The target is a NIPSNAP domain-containing protein from Flavobacteriaceae: MKIFVSILTCFLFTISGLYAQEEMKAEKYENPQWYWIVKIDFAPGKMNRAKEIIEDYFMKASEDAATPMPKMALDMTSGEYDMLVVWHMKDGIEGMNWKTSPDDVKWFQSMTKIAGSPEKAQEILNEYESYIIGSEADLGRMAW

The starting binder is a nanobody, numbered sequentially along its chain: EVQLVESGGGLVQAGGSLRLSCVASGIDIEFYRLAWYRQPPGNERDWVATIRDDDTDYADSVKGRFTVSRDNAKNTLYLQMNSLEPEDTATYYCWDFDDPIWGQGTLVTVSS

Here is the predicted structure of the unmutated complex.
Amino acid sequence: MKIFVSILTCFLFTISGLYAQEEMKAEKYENPQWYWIVKIDFAPGKMNRAKEIIEDYFMKASEDAATPMPKMALDMTSGEYDMLVVWHMKDGIEGMNWKTSPDDVKWFQSMTKIAGSPEKAQEILNEYESYIIGSEADLGRMAW
Amino acid sequence: EVQLVESGGGLVQAGGSLRLSCVASGIDIEFYRLAWYRQPPGNERDWVATIRDDDTDYADSVKGRFTVSRDNAKNTLYLQMNSLEPEDTATYYCWDFDDPIWGQGTLVTVSS
Repeated sequence: MKIFVSILTCFLFTISGLYAQEEMKAEKYENPQWYWIVKIDFAPGKMNRAKEIIEDYFMKASEDAATPMPKMALDMTSGEYDMLVVWHMKDGIEGMNWKTSPDDVKWFQSMTKIAGSPEKAQEILNEYESYIIGSEADLGRMAW
Repeated sequence: EVQLVESGGGLVQAGGSLRLSCVASGIDIEFYRLAWYRQPPGNERDWVATIRDDDTDYADSVKGRFTVSRDNAKNTLYLQMNSLEPEDTATYYCWDFDDPIWGQGTLVTVSS
């Protein structure tokens, strides 16, 4: 009989842990809450204009479309980034399966209405993106 | 868990008034961006009003007739609806932008 202590059954290195957990059962988080964390660095002198675009267009579009807004937005006073933004992901990780989500569609439709045309909406998006010189994005799950 | 529960809907004659309530739990509404939406029968949901801190904003169709407000001690959002018209007939929902969740809705029917 070949006892393959494969990588999957490498119990010998974790035997004490596995024996201590012989009643261990597979378990998922009961109601995990996921967050998308974005850090943004703006071009020098452009942060105020970027914030105007957020308030006058992006937030108005979210209002019209009934789409989420950030749970948290911080002006960073140290480190490499100017702003930290936290989004509560209402659909959890499954929401990341969308290439273009239903919320994205509704939001852009509202942007076109507010800006006056799809072309104008895209120009506003392009202007905002032109102010971003660096960004990082991460996922986090509520710990407690 | 964040929950929003609307109440106060009912049948009212045109020109009448109603006040809707949205009782929140799991959040402190003082610090949240909240809104009222409505869904007329057979139509999509439409924005009605938003409250953020002390700022309020309204859809053009309801300006001057509807007032959004809150009572932080009761953790309750209100929508005062005056001079109601049949076109205001809809299910009214409260919405939390920051922790995205809908309430169950309350039906308002305005008869002519």

All structures and binding effects described here come from computational prediction, and none has been measured.

In the binder's CDR3, W95 rests against target residues A66 and T67. How does the mutation W95F compare with the starting design? It is predicted to outperform it, and becomes the current lead. F95 touches only A66. Elsewhere, binder T50 gains packing against target E63, binder D99 hydrogen-bonds to target H88 through its backbone instead of its side chain, and binder P100 loses contact with H88. The smaller ring may let the surfaces settle together more comfortably.

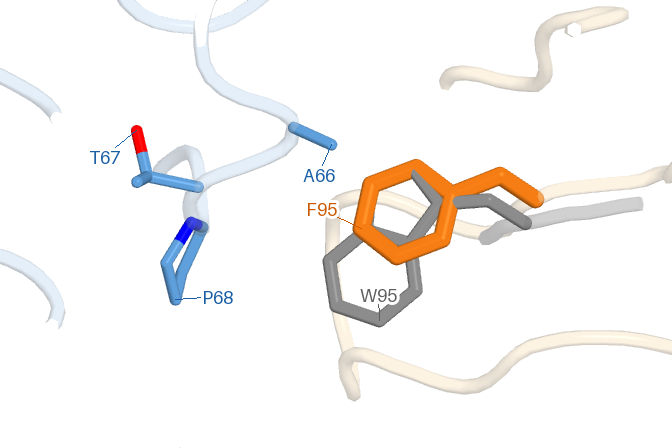
W95F beside target A66, T67 and P68, with the old side chain gray, the new one orange and the target's residues blue. Each close-up shows one of several predicted models, with close polar atoms joined by dashes; a bond that most other predictions lack is treated as absent in the text.

R33 in CDR1 lies against target M69 and hydrogen-bonds to the backbone of P70, while binder F95 touches target A66. Would R33F with F95I leave binding unaffected? No, predicted binding drops sharply. The variant cannot be placed reliably on the target, so its contacts are unknown. Losing either the arginine's hydrogen bond or the ring at 95 could be responsible.

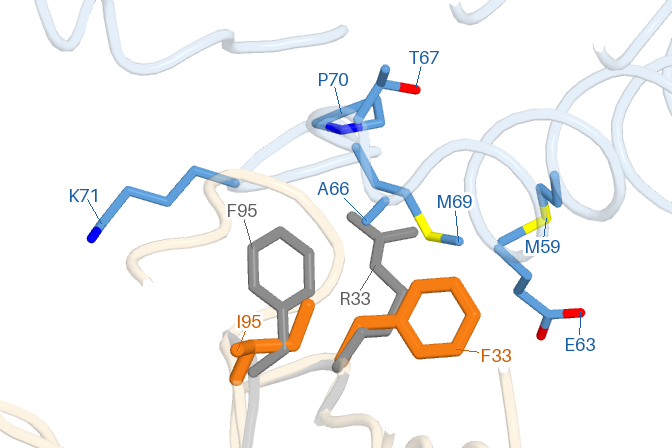
R33F and F95I, laid onto the earlier design's pose, near target A66, M69 and P70.

F97 in CDR3 packs against target E63 and M69, and its backbone hydrogen-bonds to that of M69. What word describes the predicted effect of F97L? Decline, and a large one. No dependable bound arrangement emerges. Leucine is still hydrophobic, so the size or flat face of the ring may be what this site needs.

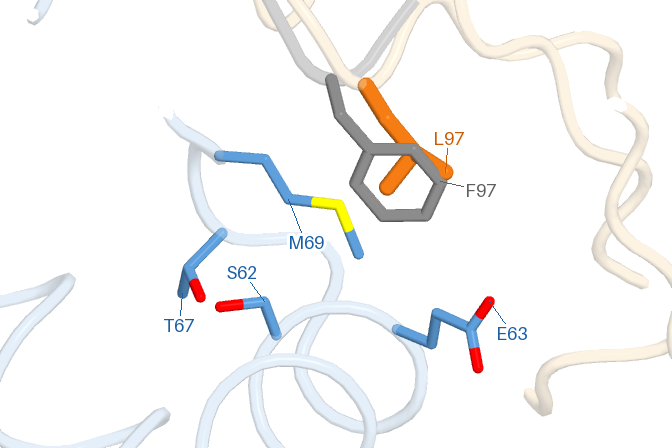
F97L with target S62, E63, T67 and M69.

How does F97I, which replaces that same ring on target E63 and M69 with a beta-branched side chain, compare with the current lead? It is expected to fall far short. Its position on the target is too uncertain to read contacts from, but isoleucine plausibly cannot cover the surface that phenylalanine does.

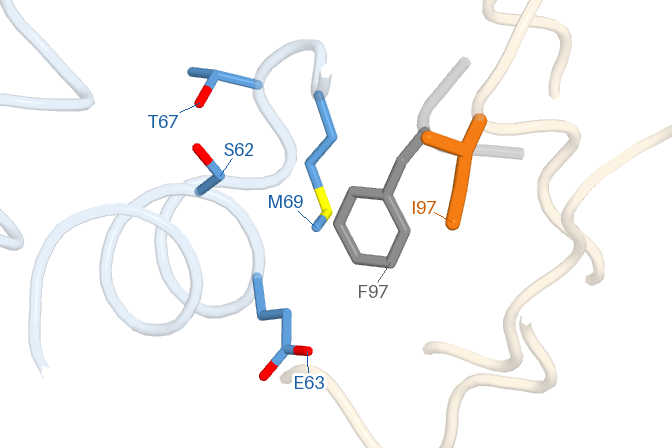
F97I beside target S62, E63, T67 and M69.

D98 in CDR3 leans on target K71. Is it true that D98Q would make no difference? No, computed binding rises, and the mutation joins W95F in the current lead. Q98 keeps the packing and adds a hydrogen bond to the K71 backbone. Binder D99 regains side-chain hydrogen bonding and packing with target H88, although binder R33 loses its bond to target P70. Unlike a carboxylate, an amide can donate a hydrogen bond, which together with glutamine's longer reach may explain the gain.

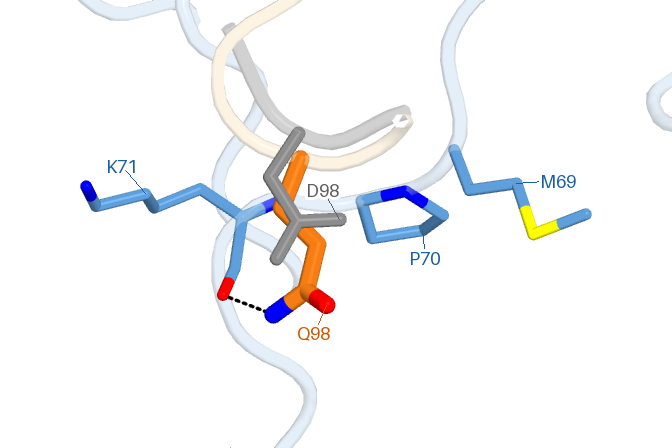
D98Q next to target M69, P70 and K71.

Next along CDR3, D99 forms a salt bridge with target K71, hydrogen-bonds to H88 and packs against both. What does D99N bring for modelled binding? Decline. N99 is left with a hydrogen bond from its backbone to H88. Since asparagine is nearly the same size as aspartate, the missing negative charge is the likely cause.

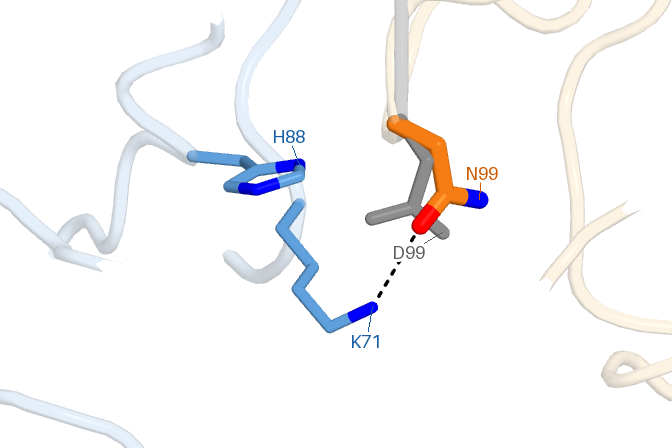
D99N with target K71 and H88.

T50 in CDR2 hydrogen-bonds to target E63, and P100 in CDR3 sits against target P68 and K90. How does a step combining T50H and P100H fare? It is predicted to underperform the current lead. H50 both bonds to and packs against E63, while H100 hydrogen-bonds to the target's A66 backbone and touches T67, P68 and K90. These richer contacts do not explain the loss, and neither histidine can be blamed alone.

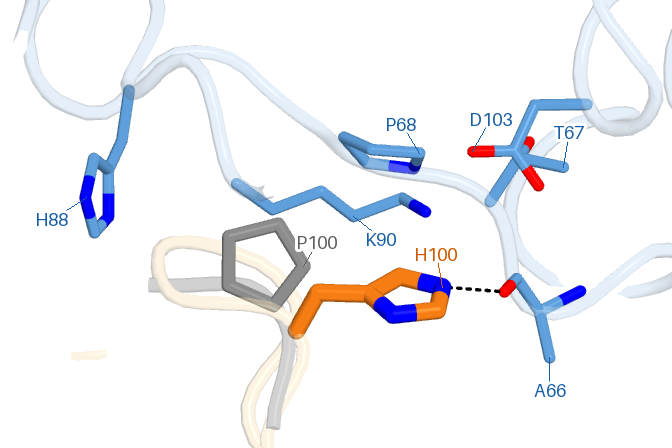
P100H among target A66, T67, P68 and K90.

With Q98 now in place, binder F97 still covers target E63 and M69. Would F97I be neutral in this setting? No, predicted binding again falls steeply, and there is no trustworthy placement of the binder. The neighbouring glutamine apparently cannot make up for the missing ring.

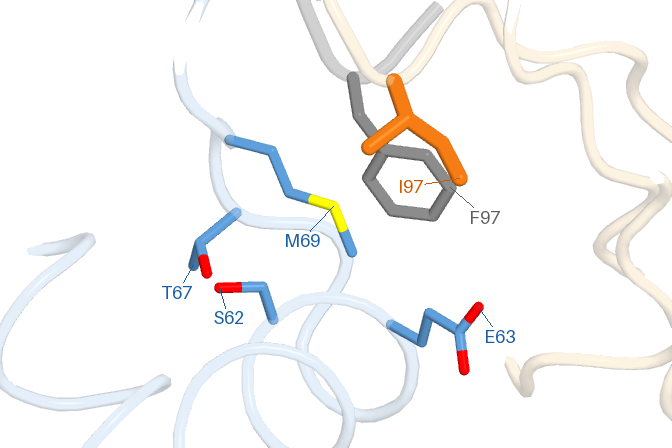
F97I near target S62, E63, T67 and M69.

F97K puts a long, positively charged side chain where the ring meets target E63 and M69. Which word sums up the expected effect on binding? Decline, by a wide margin. K97 retains the backbone bond and packing with M69, but loses E63 and forms no salt bridge with it. Binder D99 also loses its hydrogen bond and packing with target H88. A nearby acid seems insufficient to make this a good site for lysine.

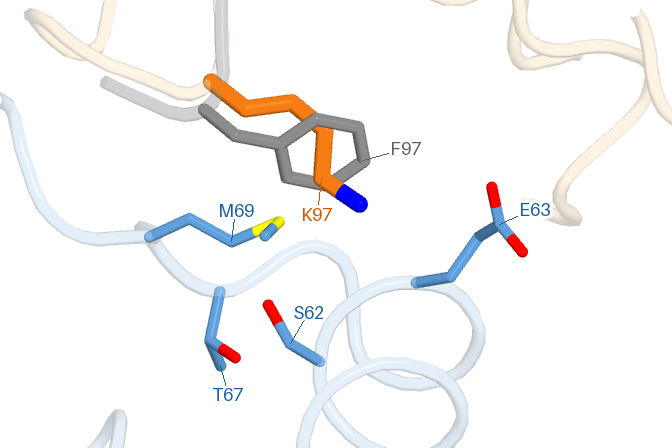
F97K with target S62, E63, T67 and M69.

F97Y adds a hydroxyl to the ring lying on target E63 and M69, while D99M removes the acid that engages target K71 and H88. How does the pair measure up to the current lead? It is modelled as the weaker binder. Y97 preserves the phenylalanine's contacts, whereas M99 offers only a backbone hydrogen bond to H88. That suggests the lost salt bridge matters, though this step cannot exclude a cost from tyrosine.

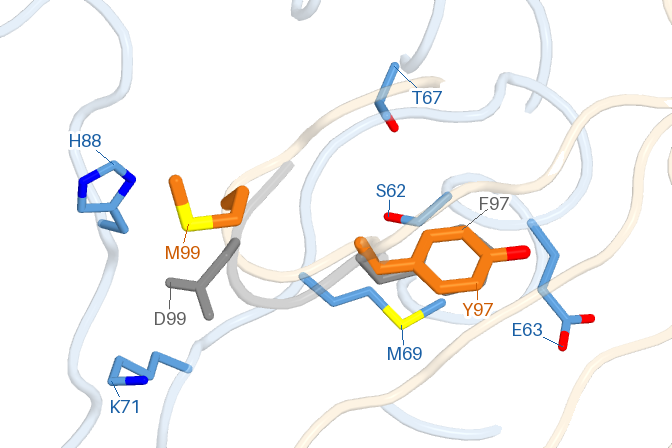
F97Y and D99M alongside target E63, M69, K71 and H88.

Y32 in CDR1 hydrogen-bonds to target K71, and binder P100 contacts target P68 and K90. Would Y32Q with P100S leave binding as it is? No, it is predicted to strengthen, and both mutations enter the current lead. Q32 only grazes K71, and S100 keeps K90 but not P68. The thinner contacts do not account for the gain. Replacing proline might relax the loop, but neither mutation is tested separately.

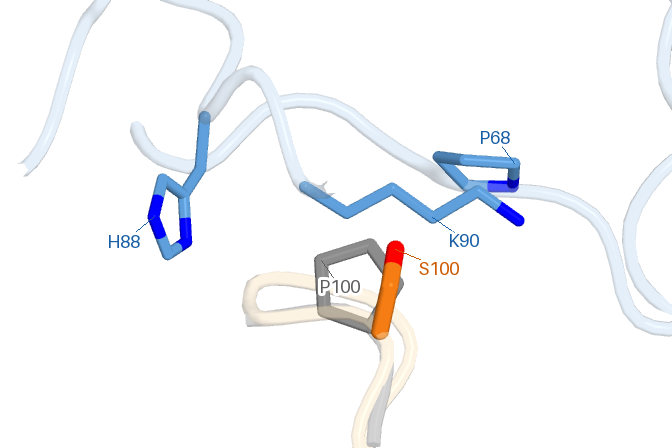
P100S beside target P68, H88 and K90.

Binder D99 still holds its salt bridge to target K71 and its hydrogen bond to H88. What is the computed consequence of D99T? Decline. T99 makes only glancing contact with target H88 and K90. A neutral hydroxyl is probably a poor substitute for a carboxylate facing lysine.

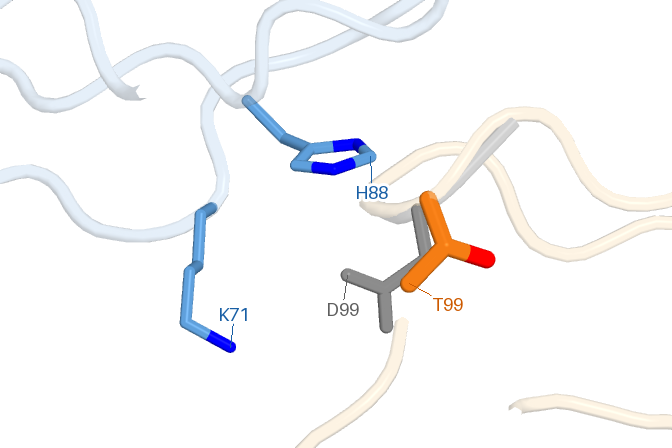
D99T near target K71 and H88.

How does F97V, which leaves a short branched side chain in place of the ring on target E63 and M69, compare with the current lead? Its predicted binding is much poorer. V97 keeps the backbone bond and packing with M69 but no longer reaches E63. Binder Q98 and S100 pick up target P70 and P68 respectively, while binder F95 loses target A66. Valine seems too small for the site, and the contacts gained nearby do not compensate.

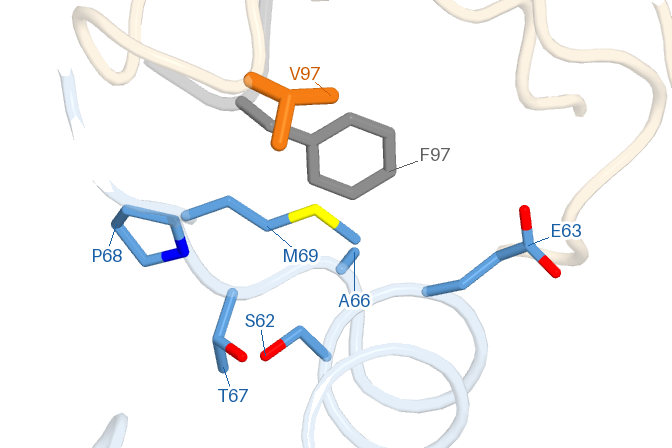
F97V among target E63, A66, P68 and M69.

Is D99N, which neutralizes the side chain paired with target K71 and H88, without effect now that the binder carries Q32 and S100? No, binding is again expected to drop. N99 scarcely reaches either partner. The same result in two backgrounds strengthens the inference that the charge matters.

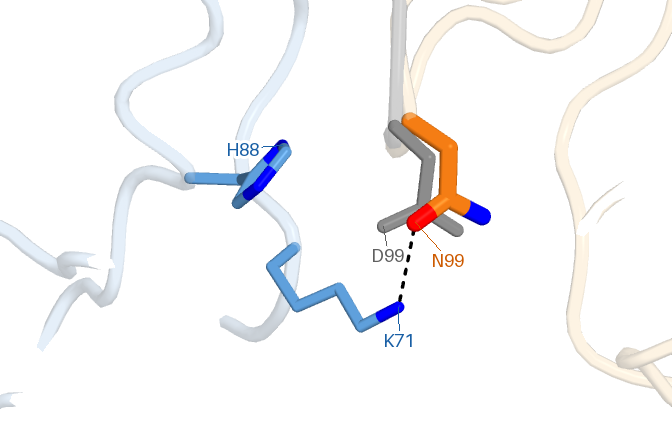
D99N beside target K71 and H88.

T50N changes the CDR2 residue whose hydroxyl hydrogen-bonds to target E63. What verdict fits the prediction for binding? Decline. N50 also hydrogen-bonds to E63, so the contacts leave the result unexplained. Threonine's compact, beta-branched shape may suit this position better, an idea that also fits the earlier variant containing T50H.

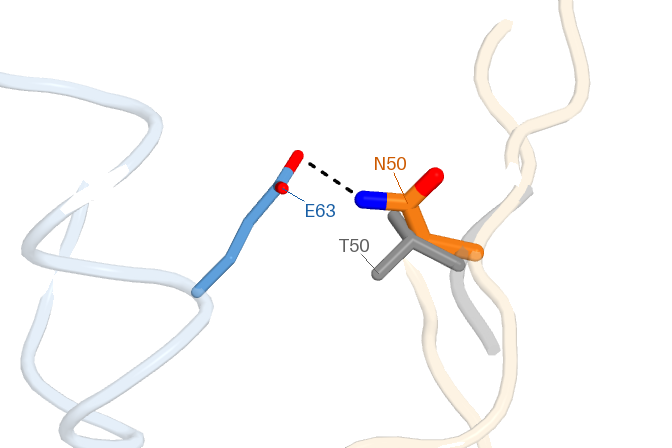
T50N with target E63.

In the current lead, with Q32 and S100 present, F97 continues to lie on target E63 and M69. How does F97K perform here? It is predicted to trail far behind. K97 keeps its M69 contacts and hydrogen-bonds to the target's S62 side chain and the backbones of S62 and T67. However, the packing on E63 disappears, as do binder D57's salt bridge with target K60 and binder F95's contact with target A66. The new polar bonds apparently cannot repay these losses.

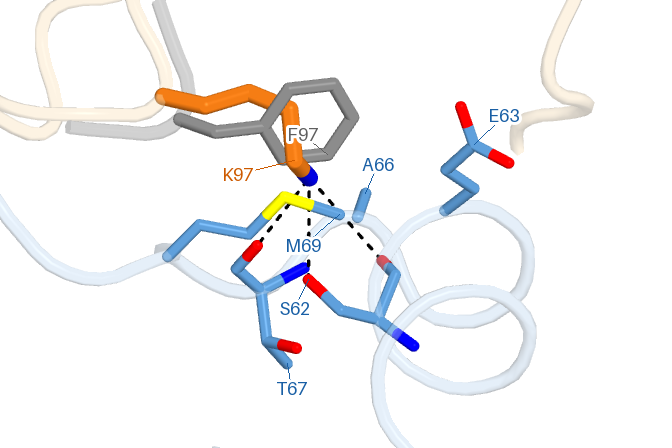
F97K among target S62, E63, A66, T67 and M69.

The best design overall carries Y32Q, W95F, D98Q and P100S, and is predicted to bind far better than the start, with a confidently modelled interface. Its sequence is: EVQLVESGGGLVQAGGSLRLSCVASGIDIEFQRLAWYRQPPGNERDWVATIRDDDTDYADSVKGRFTVSRDNAKNTLYLQMNSLEPEDTATYYCFDFQDSIWGQGTLVTVSS

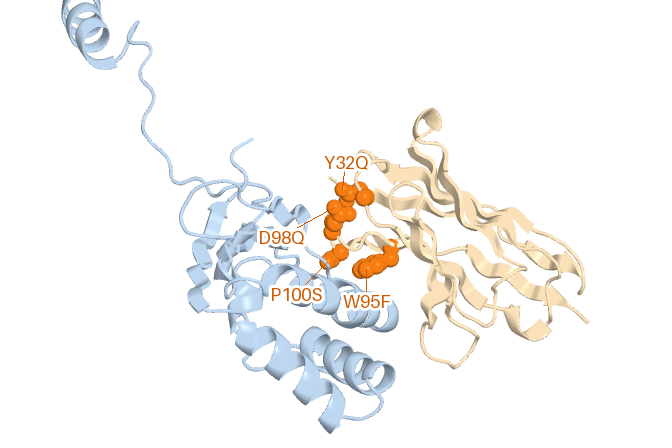
The whole final complex, with the target pale blue, the binder pale orange and the side chains that differ from the start as orange spheres.

Against this target, the predictions favor a binder whose CDR3 lies along the stretch from E63 to K71 and reaches H88 and K90. The clearest preference is for phenylalanine at binder position 97, covering target E63 and M69 while the backbones pair. Next comes aspartate at 99, whose charge complements target K71 and which also hydrogen-bonds to H88. Glutamine is preferred over aspartate at 98, where it reaches the target's K71 backbone, and phenylalanine over tryptophan at 95, against target A66. Binder Q32 and S100 are favored as a pair, with their separate contributions unknown.

Outside CDR3, threonine is the best residue tried at 50, bonded to target E63. The modelled interface also draws on binder Y37 at target E63 and A66, W47 at E63, W102 at A66, and the salt bridge from D57 to K60, although no step tests these positions.

The predictions argue against aliphatic side chains or lysine at 97, neutral replacements at 99, and combining R33F with F95I. They also caution against judging a mutation by added contacts alone, since keeping the ring at 97 and the acid at 99 appears to matter more than collecting new hydrogen bonds.